The target is a YafQ family toxin of a type II toxin-antitoxin system, from the Terrabacteria group.

Target sequence: MYLEADYAPAFRRDIKRLQKKHIDTKPLRDLIQLVLENSVESKETLRRRHMMHTLKGEWQGSYECHVANAGDWLIIWSETNELAYFQRTGSHDELFR

Starting nanobody, numbered sequentially along its chain: EVQLVESGGGLVQPGGSLTLSCAASGFTFGIAYMAWYRQAPGKKRELVAGIRSSGRTEYADSVKGRFTISRDNAKNSVYLQMNSLRAEDTAVYYCAADPGDLSLVFPGTLYWGQGTLVTVSS

A model of the two together, with the target as the first chain:
Amino acid sequence: MYLEADYAPAFRRDIKRLQKKHIDTKPLRDLIQLVLENSVESKETLRRRHMMHTLKGEWQGSYECHVANAGDWLIIWSETNELAYFQRTGSHDELFR
Amino acid sequence: EVQLVESGGGLVQPGGSLTLSCAASGFTFGIAYMAWYRQAPGKKRELVAGIRSSGRTEYADSVKGRFTISRDNAKNSVYLQMNSLRAEDTAVYYCAADPGDLSLVFPGTLYWGQGTLVTVSS
């Protein structure tokens, strides 16, 4: 069951920051599509290759992934049964400081 | 590699009907917003109809009640049924895809087909 996407204003600002740094956003775009596929296989890929886990505290109920296999690049989103809401993306310091 | 291949264009008389088809590959079709745009000579490309992954549709005012967009996720295809055609519907019709609504946050990420010509003339 595929999810629809929605993007928080903060996520849009994070994307503008990445673009100003001329970072290749293809890995992020591919990961977003994996989240939206919402299949058993795509979830397993998110867990194994992108270290998907749930967050606590102020982000209670949201998921976090590493966007690439290396480097400090995270994405935070939450889900309903029908929607993925993408909240933030960036380095650990950018998201948790 | 993303590919969108349109078919079904041709010459038709006013009041006639055509069905356009677009076969998609290279992305997960079921997460994509799919749309038909058209461009008449000397005019800007305009949205004709769109269909979200949920199946919710939208239409340009000029085609409401005459055109119907639909999708078949099993065939990775989107269709435009055009009824009651008018001379002003003459244009090149383009299939467009936006997997995950990525164009909302990443400018210039729509995928486009090569287009199919529809001519409405008596």

All structures and effects here are computed, not measured, with each outcome resting on how a structure prediction model rates the interface.

## Trial 1: CDR1 and CDR3 together

Q: What do T28H, I31W, G100L and L104D do? Binder T28 and I31 together cover target Y2, Q33, L36 and E37, while the G100 and L104 backbones hydrogen-bond to target Y7 and R12, respectively.

A: Predicted affinity decreases sharply, so the starting design remains the reference, the best design so far. The variant cannot be placed reliably, and no single substitution can be blamed.

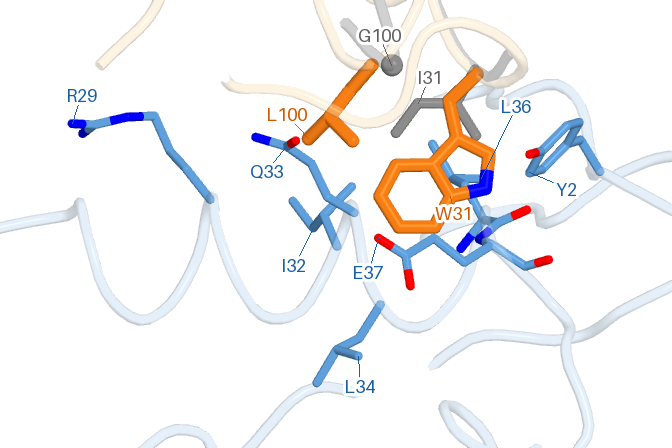
I31W and G100L overlaid on the earlier pose near target Y2, Q33 and L36, with old side chains gray, new ones orange and target residues blue. These views use one predicted model apiece and draw its polar contacts as dashes; some don't hold up in repeat predictions, and the text doesn't count them.

## Trial 2: Tyrosine at 101

Q: Binder D101 only grazes target A5 and Y7. How does D101Y fare?

A: It is predicted to be beneficial and becomes the reference. Y101 packs against target E4 and A5, though some packing elsewhere is lost. Either the ring's contacts or the removal of a negative charge near this acidic strand could explain the gain.

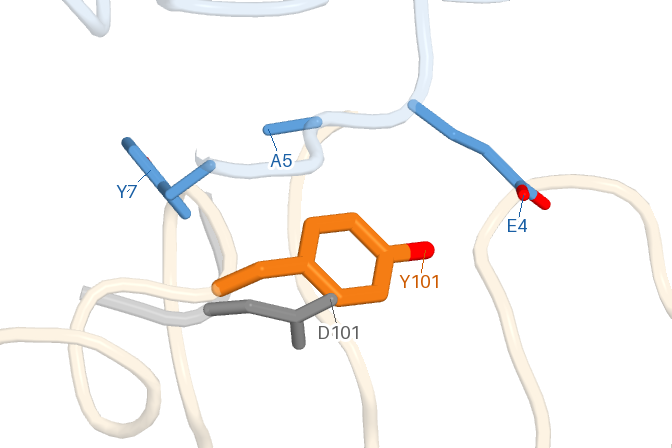
D101Y beside target E4, A5 and Y7.

## Trial 3: Changes in all three loops

Q: What follows from G30Q, S53L, L102R and L104R? Binder G30 and S53 skim target Y2 and E4, respectively. Binder L102 rests on target R29 and I32, and L104 on target Y7.

A: The variant is a far poorer predicted binder, with no dependable pose. Replacing two packed leucines with charges may be costly, but their effect is not isolated.

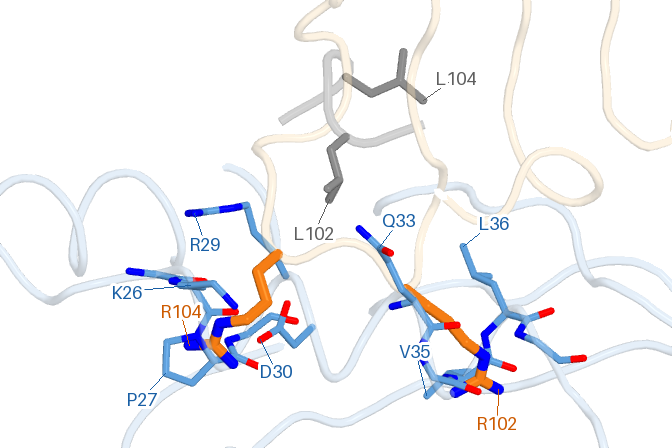
L102R and L104R overlaid on the earlier pose, with target residues including T25, R29 and Q33.

## Trial 4: Arginine at 53

Q: Binder S53 makes only glancing contact with target E4. What does S53R change?

A: Predicted affinity decreases. R53 lies against target Y2 and E4 and hydrogen-bonds to the Y2 backbone. Meanwhile, target E4 trades its hydrogen bond with binder S54 for one with Y101, so the arginine may disturb more than it adds.

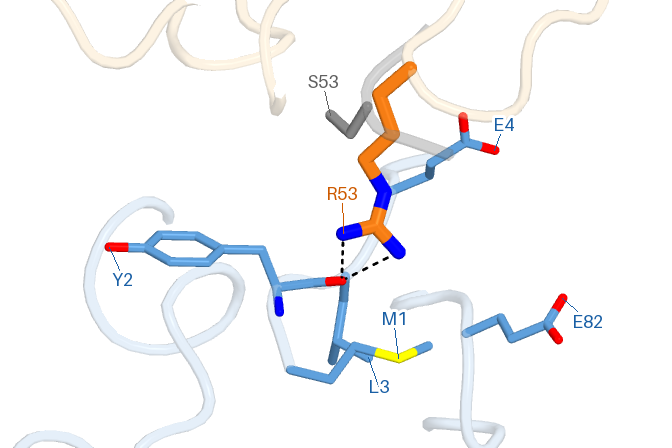
S53R near target Y2, L3 and E4.

## Trial 5: Phenylalanine at 100

Q: The backbone of binder G100 hydrogen-bonds to target Y7. What happens with G100F?

A: It is predicted to be strongly deleterious. F100 reaches target Q33 and L36, but the backbone bond disappears and binder L102 leaves target I32. In this pose, the loop probably depends on glycine's small size or flexibility.

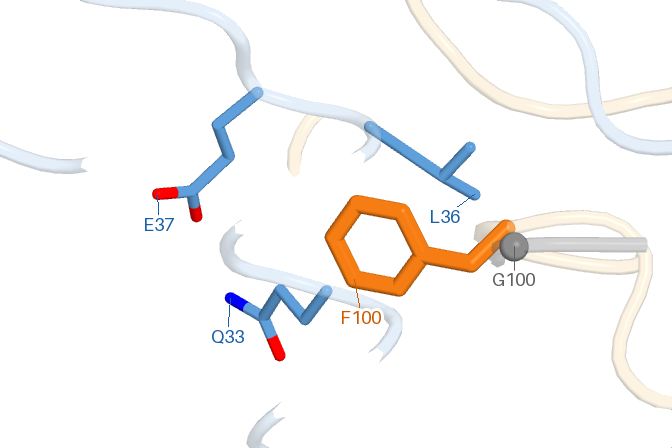
G100F with target Q33, L36 and E37.

## Trial 6: A mix of sizes

Q: How do I31L, S53R, P99W and L102T fare together? Binder I31 contacts target Y2, Q33 and L36, and L102 contacts target R29 and I32. Binder S53 and P99 just brush target E4 and Q33, respectively.

A: Predicted affinity decreases steeply, and no trustworthy pose is available to explain why. S53R is unfavorable alone, but the others may contribute.

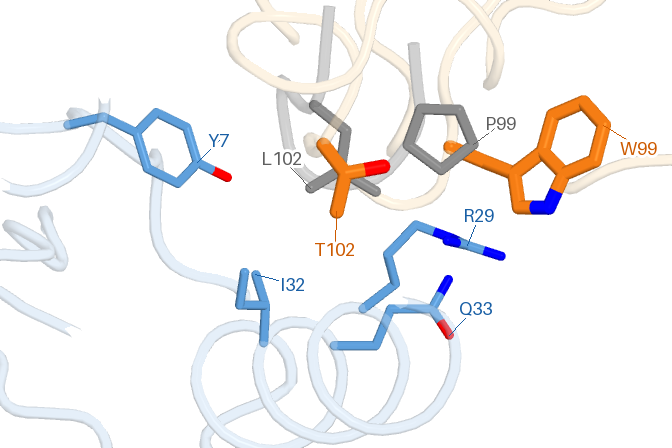
L102T and P99W with target Y7, R29, I32 and Q33.

## Trial 7: Leucine at 100

Q: What does G100L do alone, at the glycine whose backbone bonds to target Y7?

A: It gives a poorer predicted binder. L100 keeps that bond and meets target R29, I32 and Q33, but binder L102 loses target I32 and binder F106 loses target R29. The leucine seems to displace its neighbors from the helix.

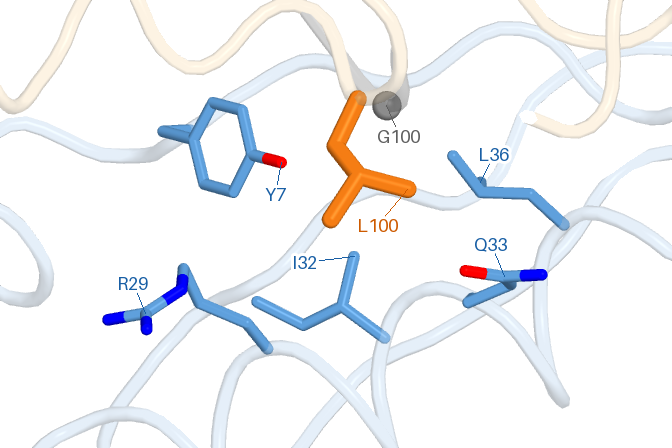
G100L among target Y7, R29, I32 and Q33.

## Trial 8: Leucine at 101

Q: Binder Y101 sits against target E4 and A5. What is the effect of Y101L?

A: It is predicted to be neutral, and the reference keeps tyrosine. L101 hardly reaches target A5 and Y7, suggesting that the earlier gain owes more to removing aspartate than to ring packing.

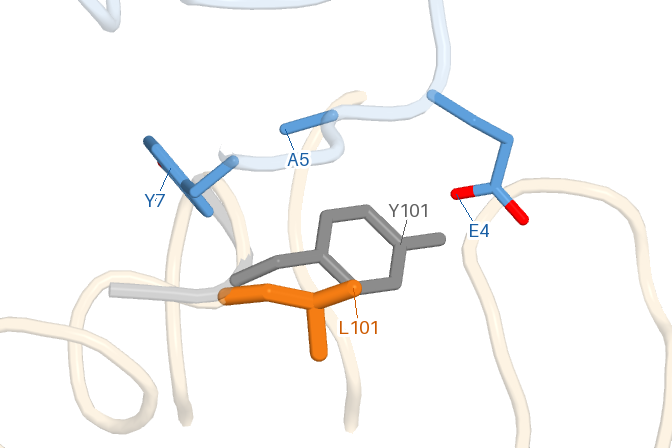
Y101L beside target E4, A5 and Y7.

## Trial 9: Asparagine at 100

Q: How does the polar substitution G100N compare with glycine and its backbone bond to target Y7?

A: Predicted affinity decreases greatly. N100 retains the bond and adds one to the backbone of target R29, while binder F106 loses its packing there. These contacts do not readily explain so large a drop.

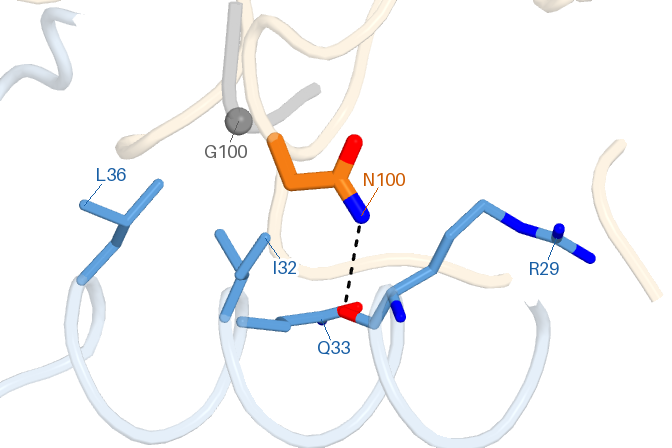
G100N near target R29, I32 and Q33.

## Trial 10: Opposite charges in CDR3

Q: What comes of T28N, G30L, G100R and L104E? Binder T28 contacts target Y2 and E37, G30 skims that same tyrosine, and binder G100 and L104 both engage target Y7.

A: The set is predicted to be deleterious. N28 and L30 make no lasting contact, and R100 engages target Q33. E104 forms a salt bridge with target R12 but sits near target D6, where repulsion may offset the attraction.

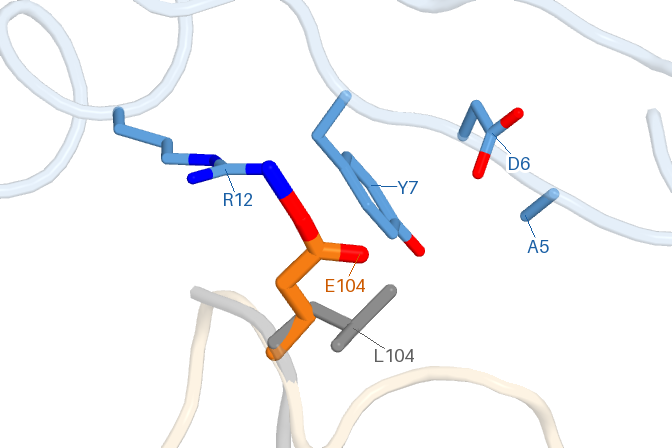
L104E with target D6, Y7 and R12.

## Trial 11: Redistributing charge

Q: What about I31E, R52S, P99S and L102K? Binder I31 and L102 lean on the target helix spanning R29 to L36, which P99 barely reaches. Binder R52 forms a salt bridge with target E4.

A: This is a much poorer predicted binder, and its placement is uncertain. Charging two hydrophobic contacts and removing a salt bridge are both plausible causes.

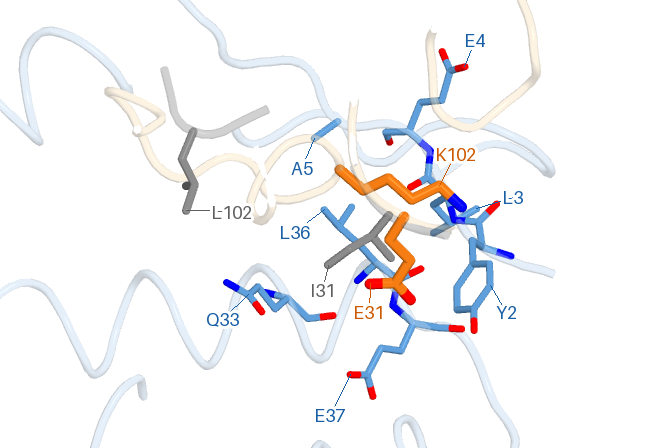
L102K and I31E overlaid on the earlier pose, with target Y2, Q33 and L36.

## Trial 12: Adding aromatic rings

Q: How do T28Y, I31L, S53F and L102F perform? Binder T28 and I31 cover target Y2, Q33, L36 and E37, S53 grazes target E4, and L102 meets target R29 and I32.

A: Predicted affinity decreases markedly. The rings may crowd the interface, but without a convincing pose that remains a guess.

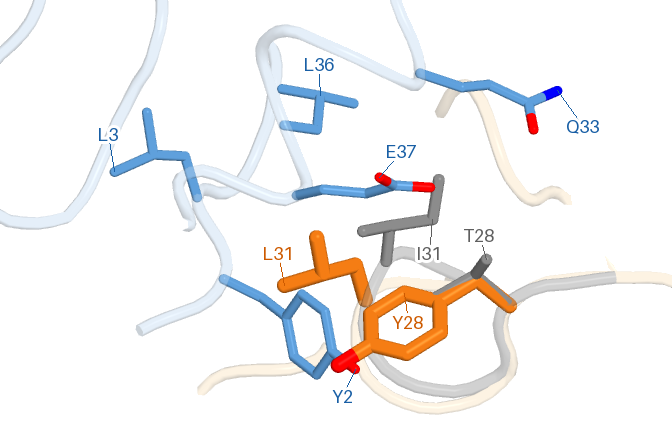
I31L and T28Y overlaid on the earlier pose near target Y2, Q33 and E37.

## Trial 13: Isoleucine at 105

Q: Binder V105 nestles against target Y7 and F11. What does V105I do?

A: Predicted affinity increases, making this the new reference. I105 keeps both contacts and reaches target I15, while binder T28 gains a hydrogen bond to target Q33. The extra carbon probably fills this hydrophobic patch more completely.

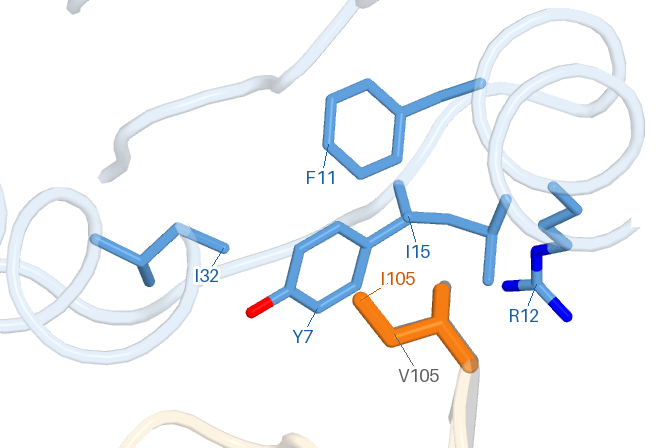
V105I among target Y7, F11 and I15.

## Trial 14: Proline at 104

Q: Binder L104 rests on target Y7. How does L104P fare?

A: It is predicted to be highly deleterious. P104 merely brushes target R12, and binder Y101 comes away from target E4 and A5. Proline's constrained backbone may suit this version of the loop poorly.

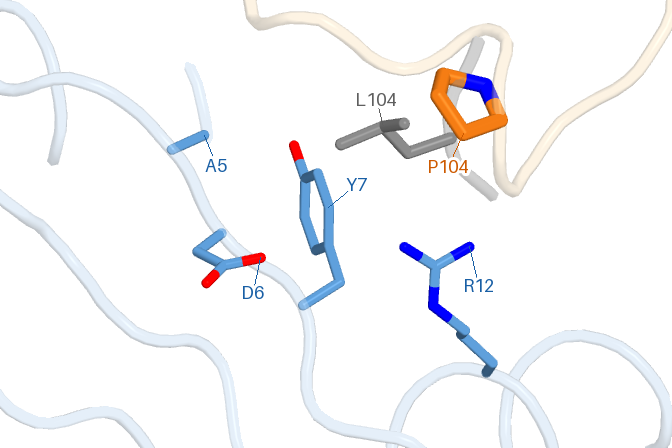
L104P near target D6, Y7 and R12.

## Trial 15: Glycines in and out

Q: What results from F29G, G100L, L104P and G108D? Binder F29 and G108 have no consistent target contact, while G100 bonds to target Y7 and L104 packs against it.

A: The variant is a better predicted binder and becomes the reference. The pose shifts: L100 meets target Y2 and Q33, P104 rests on target Y7, and D108 forms a salt bridge with target R29. Binder R52 and R56 gain salt bridges to target D6, while binder T28 loses its contacts.

G100L and L104P each lower predicted affinity alone, so the shifted pose may be what accommodates them. No one substitution can take the credit.

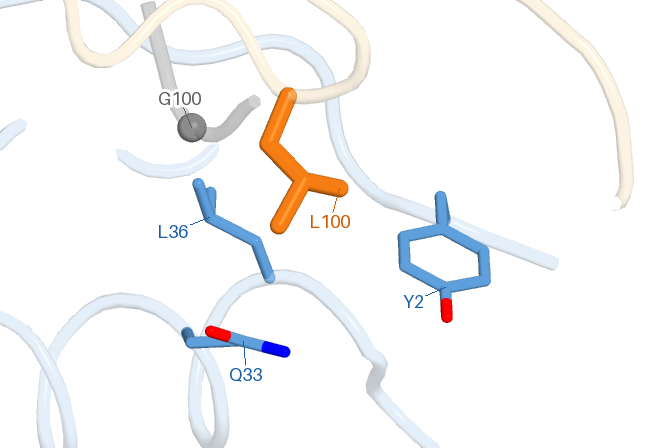
G100L with target Y2, Q33 and L36.

## Trial 16: Tyrosine at 109

Q: Binder T109 lightly touches target R29. What does T109Y bring?

A: Predicted affinity decreases. Y109 packs against that arginine, but binder D108 loses its salt bridge to it, probably an unfavorable trade.

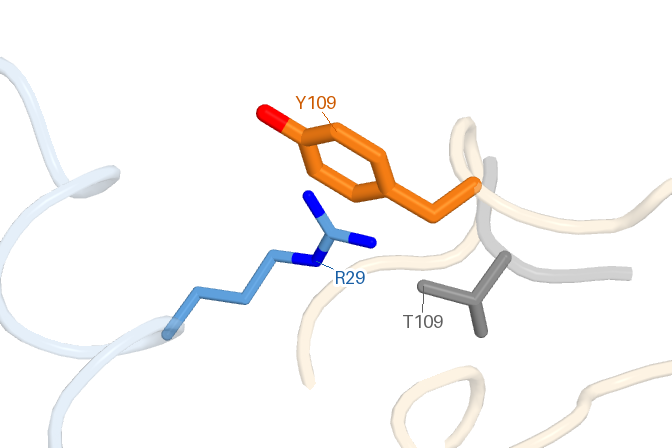
T109Y beside target R29.

## Trial 17: Smaller side chains

Q: What happens with R52N, L100V, Y101V and F106I? Binder R52 pairs with target E4 and D6, and L100 contacts target Y2 and Q33. Binder Y101 covers target A5 and Y7, and F106 covers target T25, L28 and R29.

A: The result is a far poorer predicted binder. The pose moves and V100 gains helix contacts, but N52 and V101 scarcely reach the target, and I106 touches only target I15 and T25. Lost salt bridges and aromatic packing may both contribute.

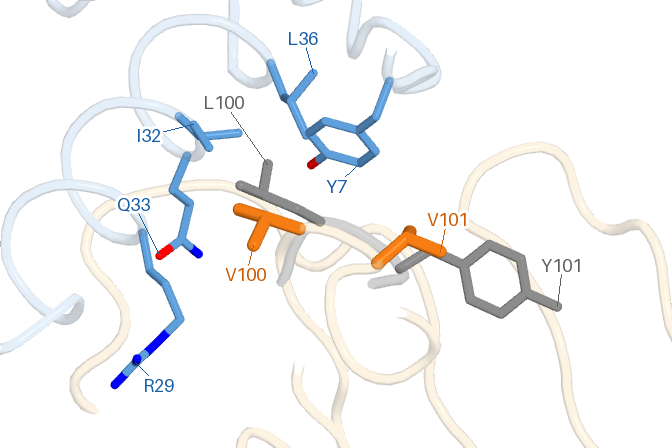
L100V and Y101V near target Y7, I32 and Q33, with the old binder overlaid on the new pose.

## What the predictions favor

The best design comes from trial 15 and is a far better predicted binder than the start. It carries F29G, G100L, D101Y, L104P, V105I and G108D.

Final sequence: EVQLVESGGGLVQPGGSLTLSCAASGFTGGIAYMAWYRQAPGKKRELVAGIRSSGRTEYADSVKGRFTISRDNAKNSVYLQMNSLRAEDTAVYYCAADPLYLSPIFPDTLYWGQGTLVTVSS

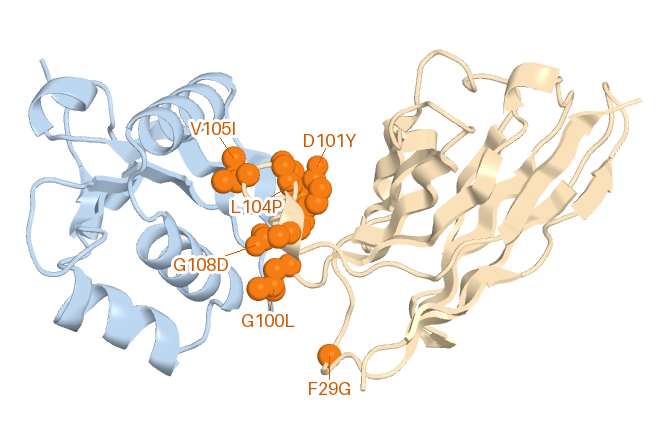
The final complex, with the target pale blue, the binder pale orange and side chains that differ from the start as orange spheres.

The predictions favor a hydrophobic CDR3 flanked by complementary charges. Binder R52 and R56 pair with the target's acidic E4 and D6, S54 hydrogen-bonds to target E4, and binder D108 pairs with target R29. Position 101 prefers an uncharged side chain such as tyrosine or leucine. Isoleucine at 105 suits target Y7, F11 and I15, while the ring of binder F106 covers target T25, L28 and R29.

They disfavor aspartate at 101, arginine at 53, tyrosine at 109 beside the salt bridge, and shrinking several main contact residues at once. Every set that replaces binder L102 also fares poorly, though none isolates it. Positions 100 and 104 depend on context: glycine and leucine are favored in the original pose, and leucine and proline only within the combination that shifts it.